# Shaping a nanobody against a DUF2922 protein

The starting design is a 124-residue nanobody whose three binding loops, CDR1 to CDR3, rest against the helices and strands of a DUF2922 domain-containing protein from unclassified Leeuwenhoekiella. All structures and binding effects here come from computational prediction rather than experiment.

Target sequence: MKNYIVFFLKSDGTSDSTSADYITLKDFDSFPTKSELIKSAIEKIGSSNGRIRFKGISGIIEVSEEDLNNWKQ

Starting nanobody: EVQLVESGGGLVRAGGSLRLSCAASLRDEYYLIQVMGWFRQDPGKEREFVAAIKRFSGKTSYPDSVKGRFTISKDNARNAVYLQMNNLKPEDTAVYYCAVSESNTFDSEKFDYWGQGTQVTVSS

Predicted structure:
Amino acid sequence: MKNYIVFFLKSDGTSDSTSADYITLKDFDSFPTKSELIKSAIEKIGSSNGRIRFKGISGIIEVSEEDLNNWKQ
Amino acid sequence: EVQLVESGGGLVRAGGSLRLSCAASLRDEYYLIQVMGWFRQDPGKEREFVAAIKRFSGKTSYPDSVKGRFTISKDNARNAVYLQMNNLKPEDTAVYYCAVSESNTFDSEKFDYWGQGTQVTVSS
């Protein structure tokens, strides 16, 4: 089982600025598919007012369970 | 927190069908629900795994006791999971619980958040 921190880019459609955000993925038996990564990032964004749009995956790192737990704190 | 609300339980004759629904109110920022599932419990017995689905791959898992009769599905836009139960038998009588996990595994011990349950009663 593997754990990941996935960094992605998002932007507000009413401005030109791009910002970074991340998700954590826990207990995958294989590297996440592109669809899983994108859907997970959009799910994180979907808690906003619907204006913020996904722009792309910017980085993925595999982390230990210990490091993932420390990251969440 | 994560709050889970089940609905759709009731009384049905053997051979009948029911559809259970569960909607999740998700905690943002650091938590991403990976798996949603259903468990059931008879009074005085341990909880039994019934079905689960991985939200972002769509992969499912069922025990042999319900395989072919029960179907789990999801609606990620509504943060919801559904259990279609066909060809119901008296032994399917139980309280059915919705549960979710932040882990991308079907391991029952990894389900962290649980609903309050909905009663399903199947009469002969």

Numbering is sequential along each chain rather than by an antibody scheme. In CDR1, Glu29 makes a backbone hydrogen bond to target Lys44, Tyr30 meets target Tyr22, Leu32 covers target Ile23, Ser40 and Glu43, and Gln34 rests on target Phe28. In CDR2, Arg55 pairs with target Glu43, while Phe56 and Ser57 lie along the same helix. In CDR3, Glu102 pairs with target Lys72, and Ser103 and Asn104 hydrogen-bond to a target strand.

Each mutant is compared with the parent sequence, the best design so far.

## 1. K54R and F56T

With K54R and F56T, predicted affinity falls sharply. Binder Lys54 only grazes target Asp29, whereas Phe56 covers target Glu36, Lys39, Ser40 and Glu43. Losing that ring is the likelier cause, but the mutant cannot be placed reliably.

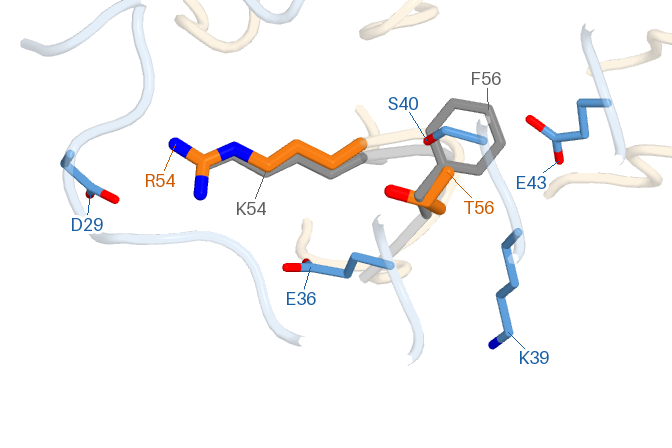
K54R and F56T near target Asp29, Glu36, Lys39, Ser40 and Glu43, with old side chains gray, new ones orange and target residues blue. Throughout, dashed lines are the polar contacts of just the one model drawn; a bond that most other predictions lack is treated as absent in the text.

## 2. F56H and N104D

When F56H and N104D enter the parent sequence, modelled binding is greatly weakened. One makes the helix-facing ring more polar; the other adds charge where the binder pairs backbones with target Lys26. No dependable complex emerges to separate their effects.

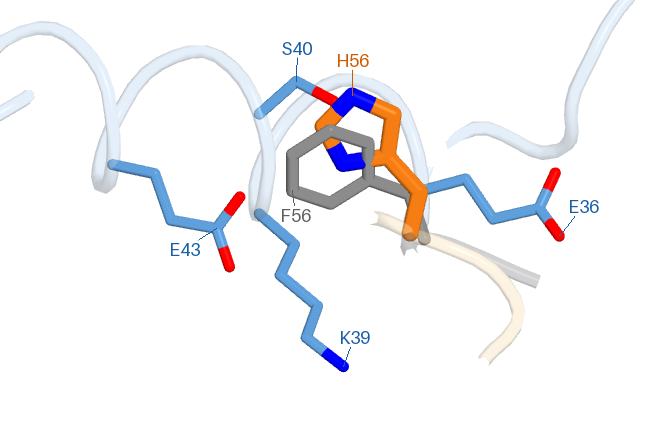
F56H beside target Glu36, Lys39, Ser40 and Glu43.

## 3. L32S and N104F

Relative to the parent sequence, L32S and N104F make the predicted interaction much weaker. Serine offers little of leucine's nonpolar surface to target Ile23, and phenylalanine may crowd target Phe28, though the mutant's placement is uncertain.

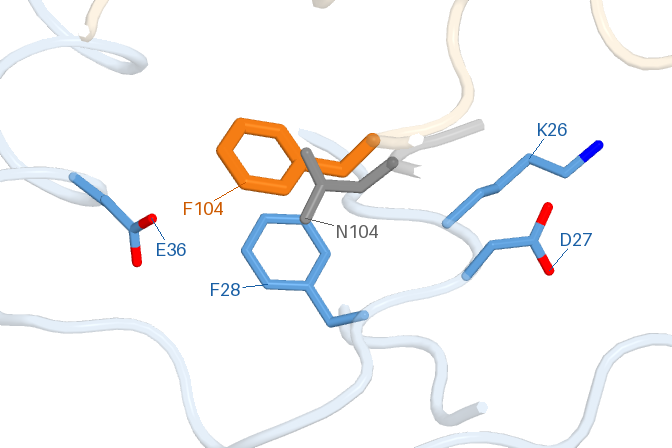
N104F near target Lys26, Asp27, Phe28 and Glu36.

## 4. Y30N, Y31H, Q34R and F56H

Consider Y30N, Y31H, Q34R and F56H. The prediction is enhanced binding, and this mutant becomes the parent sequence.

Binder Arg34 keeps glutamine's contact with target Phe28 and reaches further, lying against target Leu25, hydrogen-bonding to the Thr24 backbone and Ser40, and forming a salt bridge with Glu36. Binder His56 covers the same helix patch as phenylalanine, adding hydrogen bonds to target Glu36 and Glu43 and a backbone hydrogen bond to Lys39.

Hydrogen-bond donors suit this acidic patch and plausibly outweigh the lost contacts of binder Tyr30 and Ser57, though no mutation is tested alone. Binder Asn30 merely brushes target Lys44, and His31 has no steady partner.

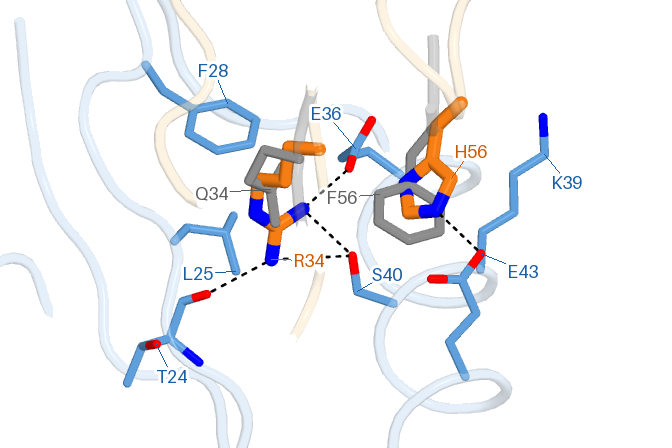
Q34R and F56H among target Thr24, Leu25, Phe28, Glu36, Lys39, Ser40 and Glu43.

## 5. L32F, R34K, S103P and K110T

For binding, L32F, R34K, S103P and K110T are predicted to be highly detrimental, leaving no trustworthy pose. Lysine retains arginine's charge but lacks its broad hydrogen-bonding group. Target Asp27 also stands to lose both a hydrogen bond from binder Ser103 and a salt bridge from binder Lys110.

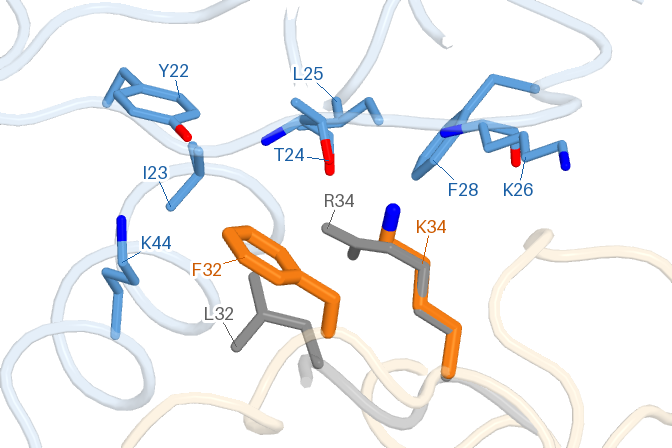
R34K and L32F, laid onto the earlier pose, near target Ile23, Thr24, Leu25, Phe28 and Lys44.

## 6. L32Q, R34I, R55H and K110G

With L32Q, R34I, R55H and K110G, computed affinity drops steeply. Binder Arg34, Arg55 and Lys110 form salt bridges with target Glu36, Glu43 and Asp27, respectively. Removing them together may be why the mutant finds no convincing position.

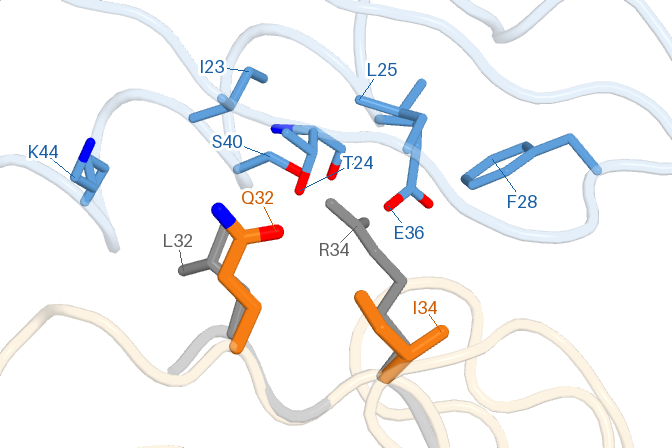
L32Q and R34I, laid onto the earlier pose, near target Ile23, Thr24, Phe28, Glu36 and Ser40.

## 7. S103G and N104S

When S103G and N104S are introduced, predicted binding is severely weakened and the pose becomes uncertain. Glycine has no hydroxyl to offer target Asp27, and serine presents less surface to target Phe28, so CDR3 may lose its hold on the strand.

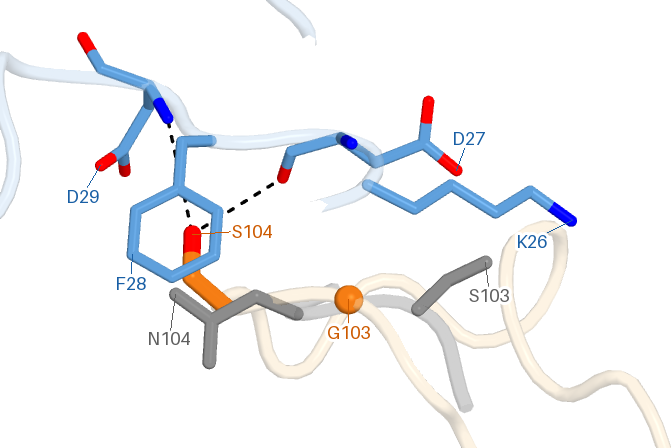
S103G and N104S beside target Lys26, Asp27, Phe28 and Asp29.

## 8. D28I and E29N

Relative to the parent sequence, D28I and E29N make the modelled interaction stronger, and both are carried forward. Neither new residue contacts the target steadily, and of the old pair only Glu29 skims target Lys44.

The benefit appears indirect: binder His31 now settles against target Glu43 and Lys44, while binder Leu32 leaves target Ile23 and Glu43. Shedding negative charge may help CDR1 rearrange near that glutamate.

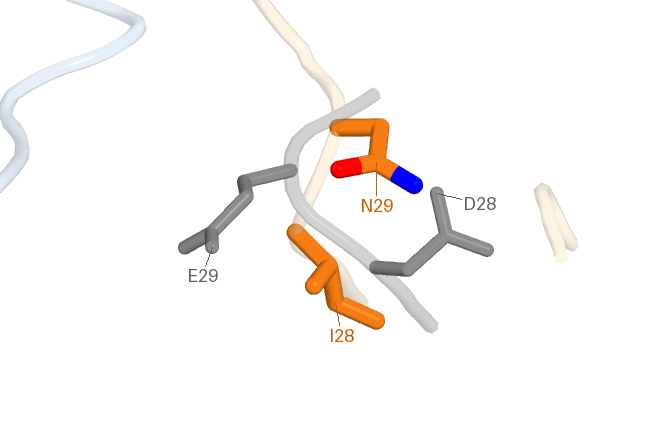
D28I and E29N, with the old binder laid onto the new pose and no target residue close enough to draw.

## 9. H56D and N104F

Take H56D and N104F. The prediction is greatly reduced binding, without a credible complex. Aspartate would put negative charge where binder His56 hydrogen-bonds to target Glu36 and Glu43. Repulsion is plausible, but N104F, shared with mutant 3, could also contribute.

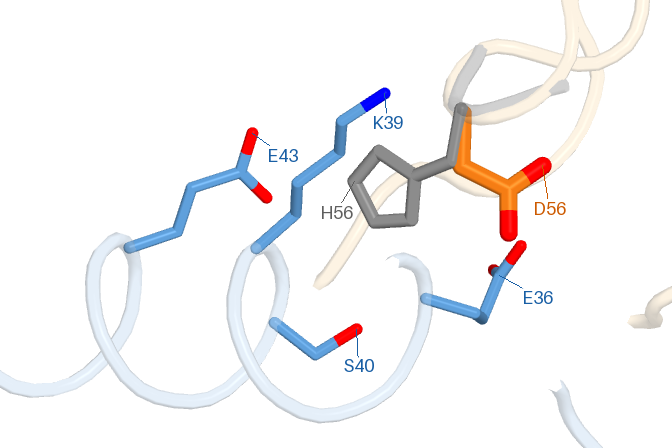
H56D, laid onto the earlier pose, beside target Glu36, Lys39, Ser40 and Glu43.

## 10. H31S and K110S

For predicted binding, H31S and K110S are strongly detrimental. Binder Ser31 gives up histidine's contacts with target Glu43 and Lys44, and Ser110 loses the salt bridge to target Asp27. The nanobody shifts, and new contacts from its Asn30 to target Tyr22 and Thr24 apparently fail to compensate.

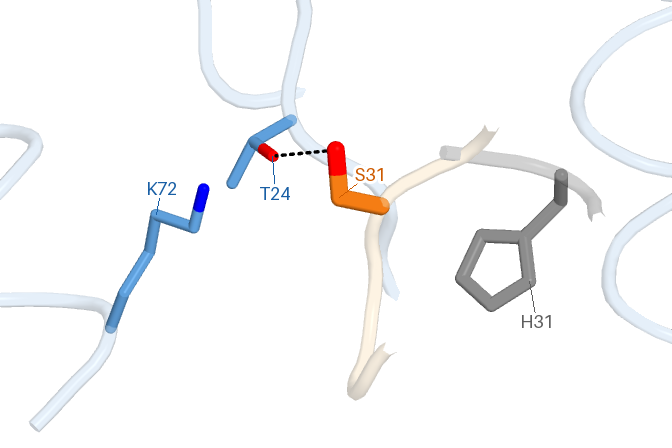
H31S near target Thr24 and Lys72, with the old binder laid onto the new pose.

## 11. N30I and D107N

With N30I and D107N, predicted affinity rises, and both join the parent sequence. Binder Ile30 leans on target Glu43, which asparagine hardly reaches; even glutamate has a carbon stem that a nonpolar group can cover. Binder position 107 has no steady contact before or after, although losing its charge may also help.

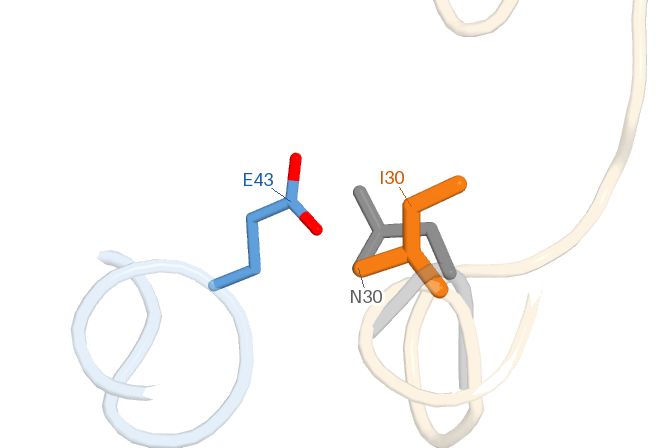
N30I beside target Glu43.

## 12. I30N and L32S

When I30N and L32S are introduced, computed binding is weakened. Binder position 30 loses target Glu43, and neighbouring His31 releases target Glu43 and Lys44, although binder Asn29 and His56 pick up contact with that glutamate. Position 32 is marginal either way, so the loss of Ile30 seems the likelier cause.

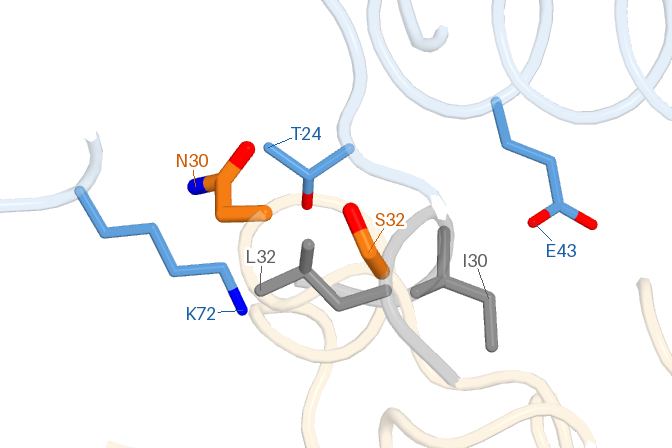
I30N and L32S near target Thr24, Glu43 and Lys72.

## 13. I30K and H31N

Relative to the parent sequence, I30K and H31N make the predicted interaction weaker. Both positions lose their hold on the target helix, and binder Lys30 forms no salt bridge with target Glu43. An opposite charge nearby does not guarantee a pairing.

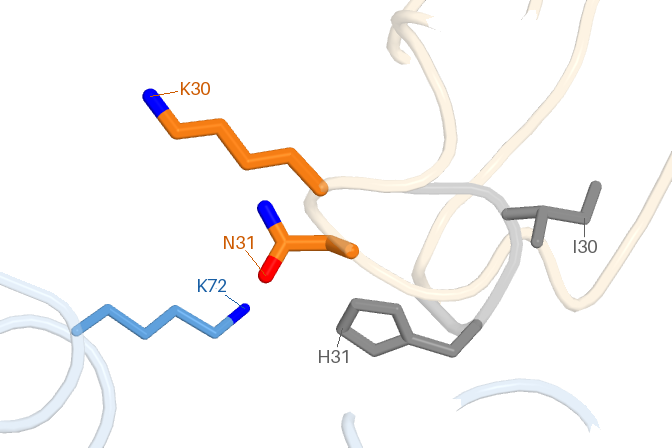
I30K and H31N with target Lys72, the old binder laid onto the new pose.

## 14. I30Y, H31F, S103G and N104D

Now consider I30Y, H31F, S103G and N104D. The prediction is reduced binding. Binder Phe31 and Asp104 preserve their predecessors' contacts, so the cost may lie elsewhere: Tyr30 loses target Glu43, Gly103 loses the hydrogen bond to target Asp27, and Arg34 slips off target Leu25.

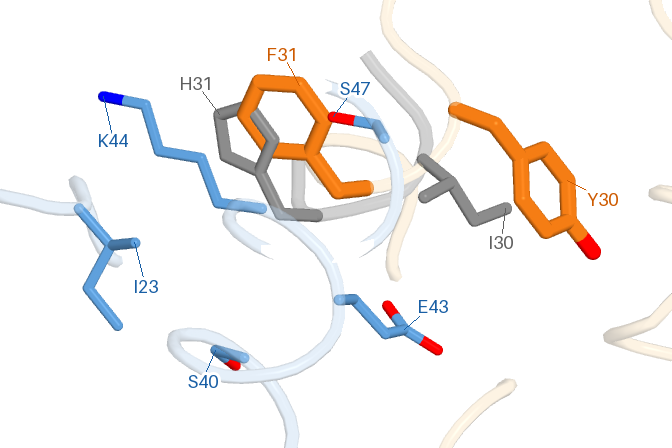
I30Y and H31F near target Ile23, Ser40, Glu43, Lys44 and Ser47.

## 15. L32I and E102R

For modelled binding, L32I and E102R are very detrimental. Binder Leu32 has only glancing contacts to lose, but reversing the charge of Glu102 removes its salt bridge with target Lys72, probably the larger cost. Binder Arg34 also loses target Leu25.

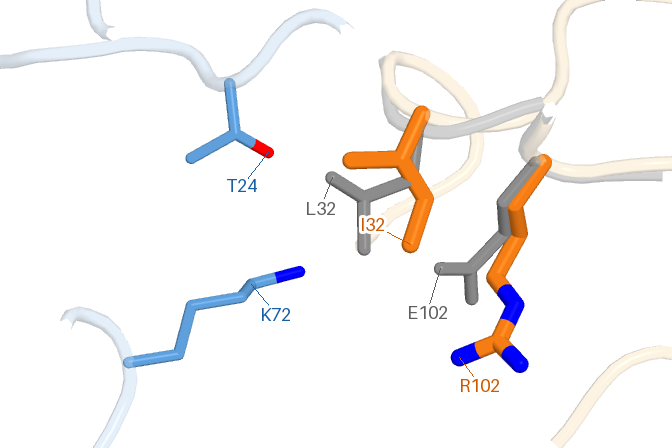
L32I and E102R near target Thr24 and Lys72.

## 16. N29E, I30Y, H31Y and H56S

With N29E, I30Y, H31Y and H56S, expected affinity falls a long way. Binder Tyr31 still covers target Glu43 and Lys44, and position 29 remains unengaged. However, Tyr30 scarcely reaches target Glu43, and Ser56 gives up nearly all of histidine's helix contacts, suggesting that a small polar group cannot replace the ring.

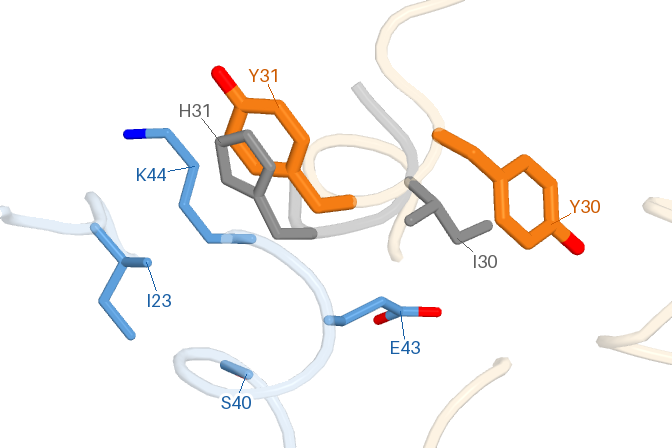
I30Y and H31Y near target Ile23, Ser40, Glu43 and Lys44.

## 17. R55F and S103N

When R55F and S103N are introduced, predicted binding is far weaker, with no reliable arrangement to inspect. Phenylalanine cannot keep arginine's salt bridge to target Glu43, and asparagine may fit against target Asp27 less well than the shorter serine.

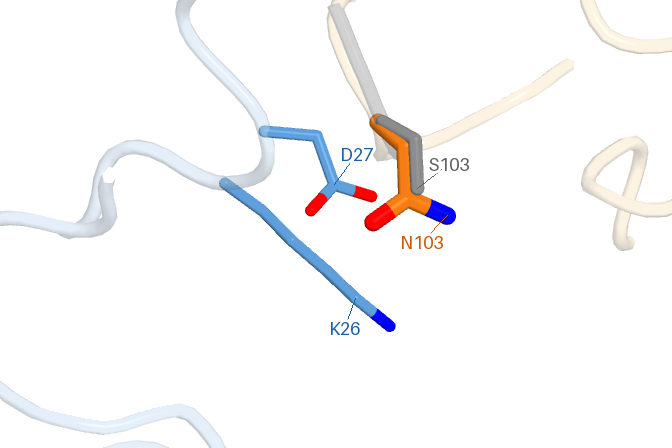
S103N, laid onto the earlier pose, beside target Lys26 and Asp27.

## 18. R55N and H56Y

Relative to the parent sequence, R55N and H56Y make the computed interaction much weaker. Binder Tyr56 still covers the helix, though without the backbone hydrogen bond to target Lys39. Binder Asn55 has no steady partner, pointing to the lost salt bridge with target Glu43 as a likely cause.

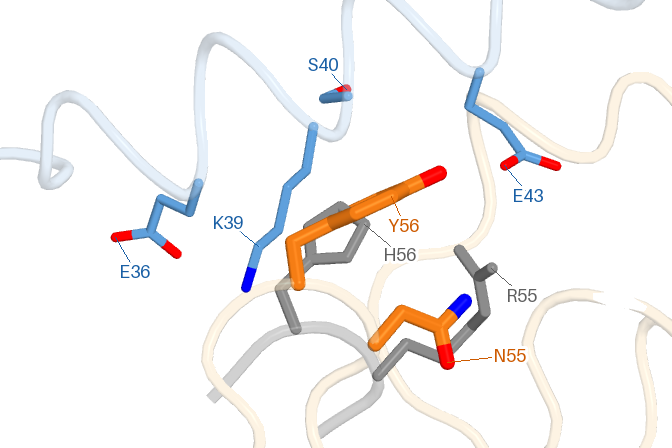
R55N and H56Y beside target Glu36, Lys39, Ser40 and Glu43.

## What the predictions favor

The best design is mutant 11, predicted to bind far better than the start. It carries D28I, E29N, Y30I, Y31H, Q34R, F56H and D107N, and its interface is modelled with confidence.

Final nanobody: EVQLVESGGGLVRAGGSLRLSCAASLRINIHLIRVMGWFRQDPGKEREFVAAIKRHSGKTSYPDSVKGRFTISKDNARNAVYLQMNNLKPEDTAVYYCAVSESNTFNSEKFDYWGQGTQVTVSS

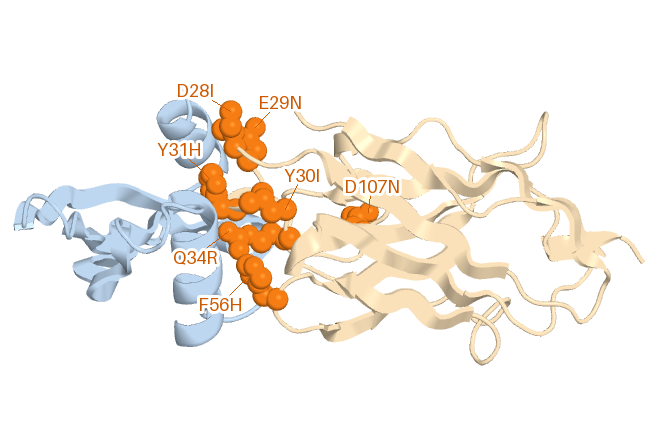
The final complex, target pale blue and binder pale orange, with side chains that differ from the start as orange spheres.

Along the target helix, the predictions favor a ring at binder position 56, with histidine covering target Glu36, Lys39 and Ser40. They also favor isoleucine at position 30 against target Glu43, and a ring at 31 against target Glu43 and Lys44. Binder Arg34, a long hydrogen-bond donor, links that helix to the strand around target Thr24. Compact, polar Ser103 and Asn104 hold target Lys26 through Phe28.

Salt bridges complete the interface, joining binder Arg55, Glu102 and Lys110 to target Glu43, Lys72 and Asp27, respectively. The predictions argue against removing these charges, shrinking the rings at binder positions 31 and 56, putting an acid at 56, or placing bulky aromatics at 30 or 104. Because every mutant combines mutations, each of these single-position preferences remains an inference.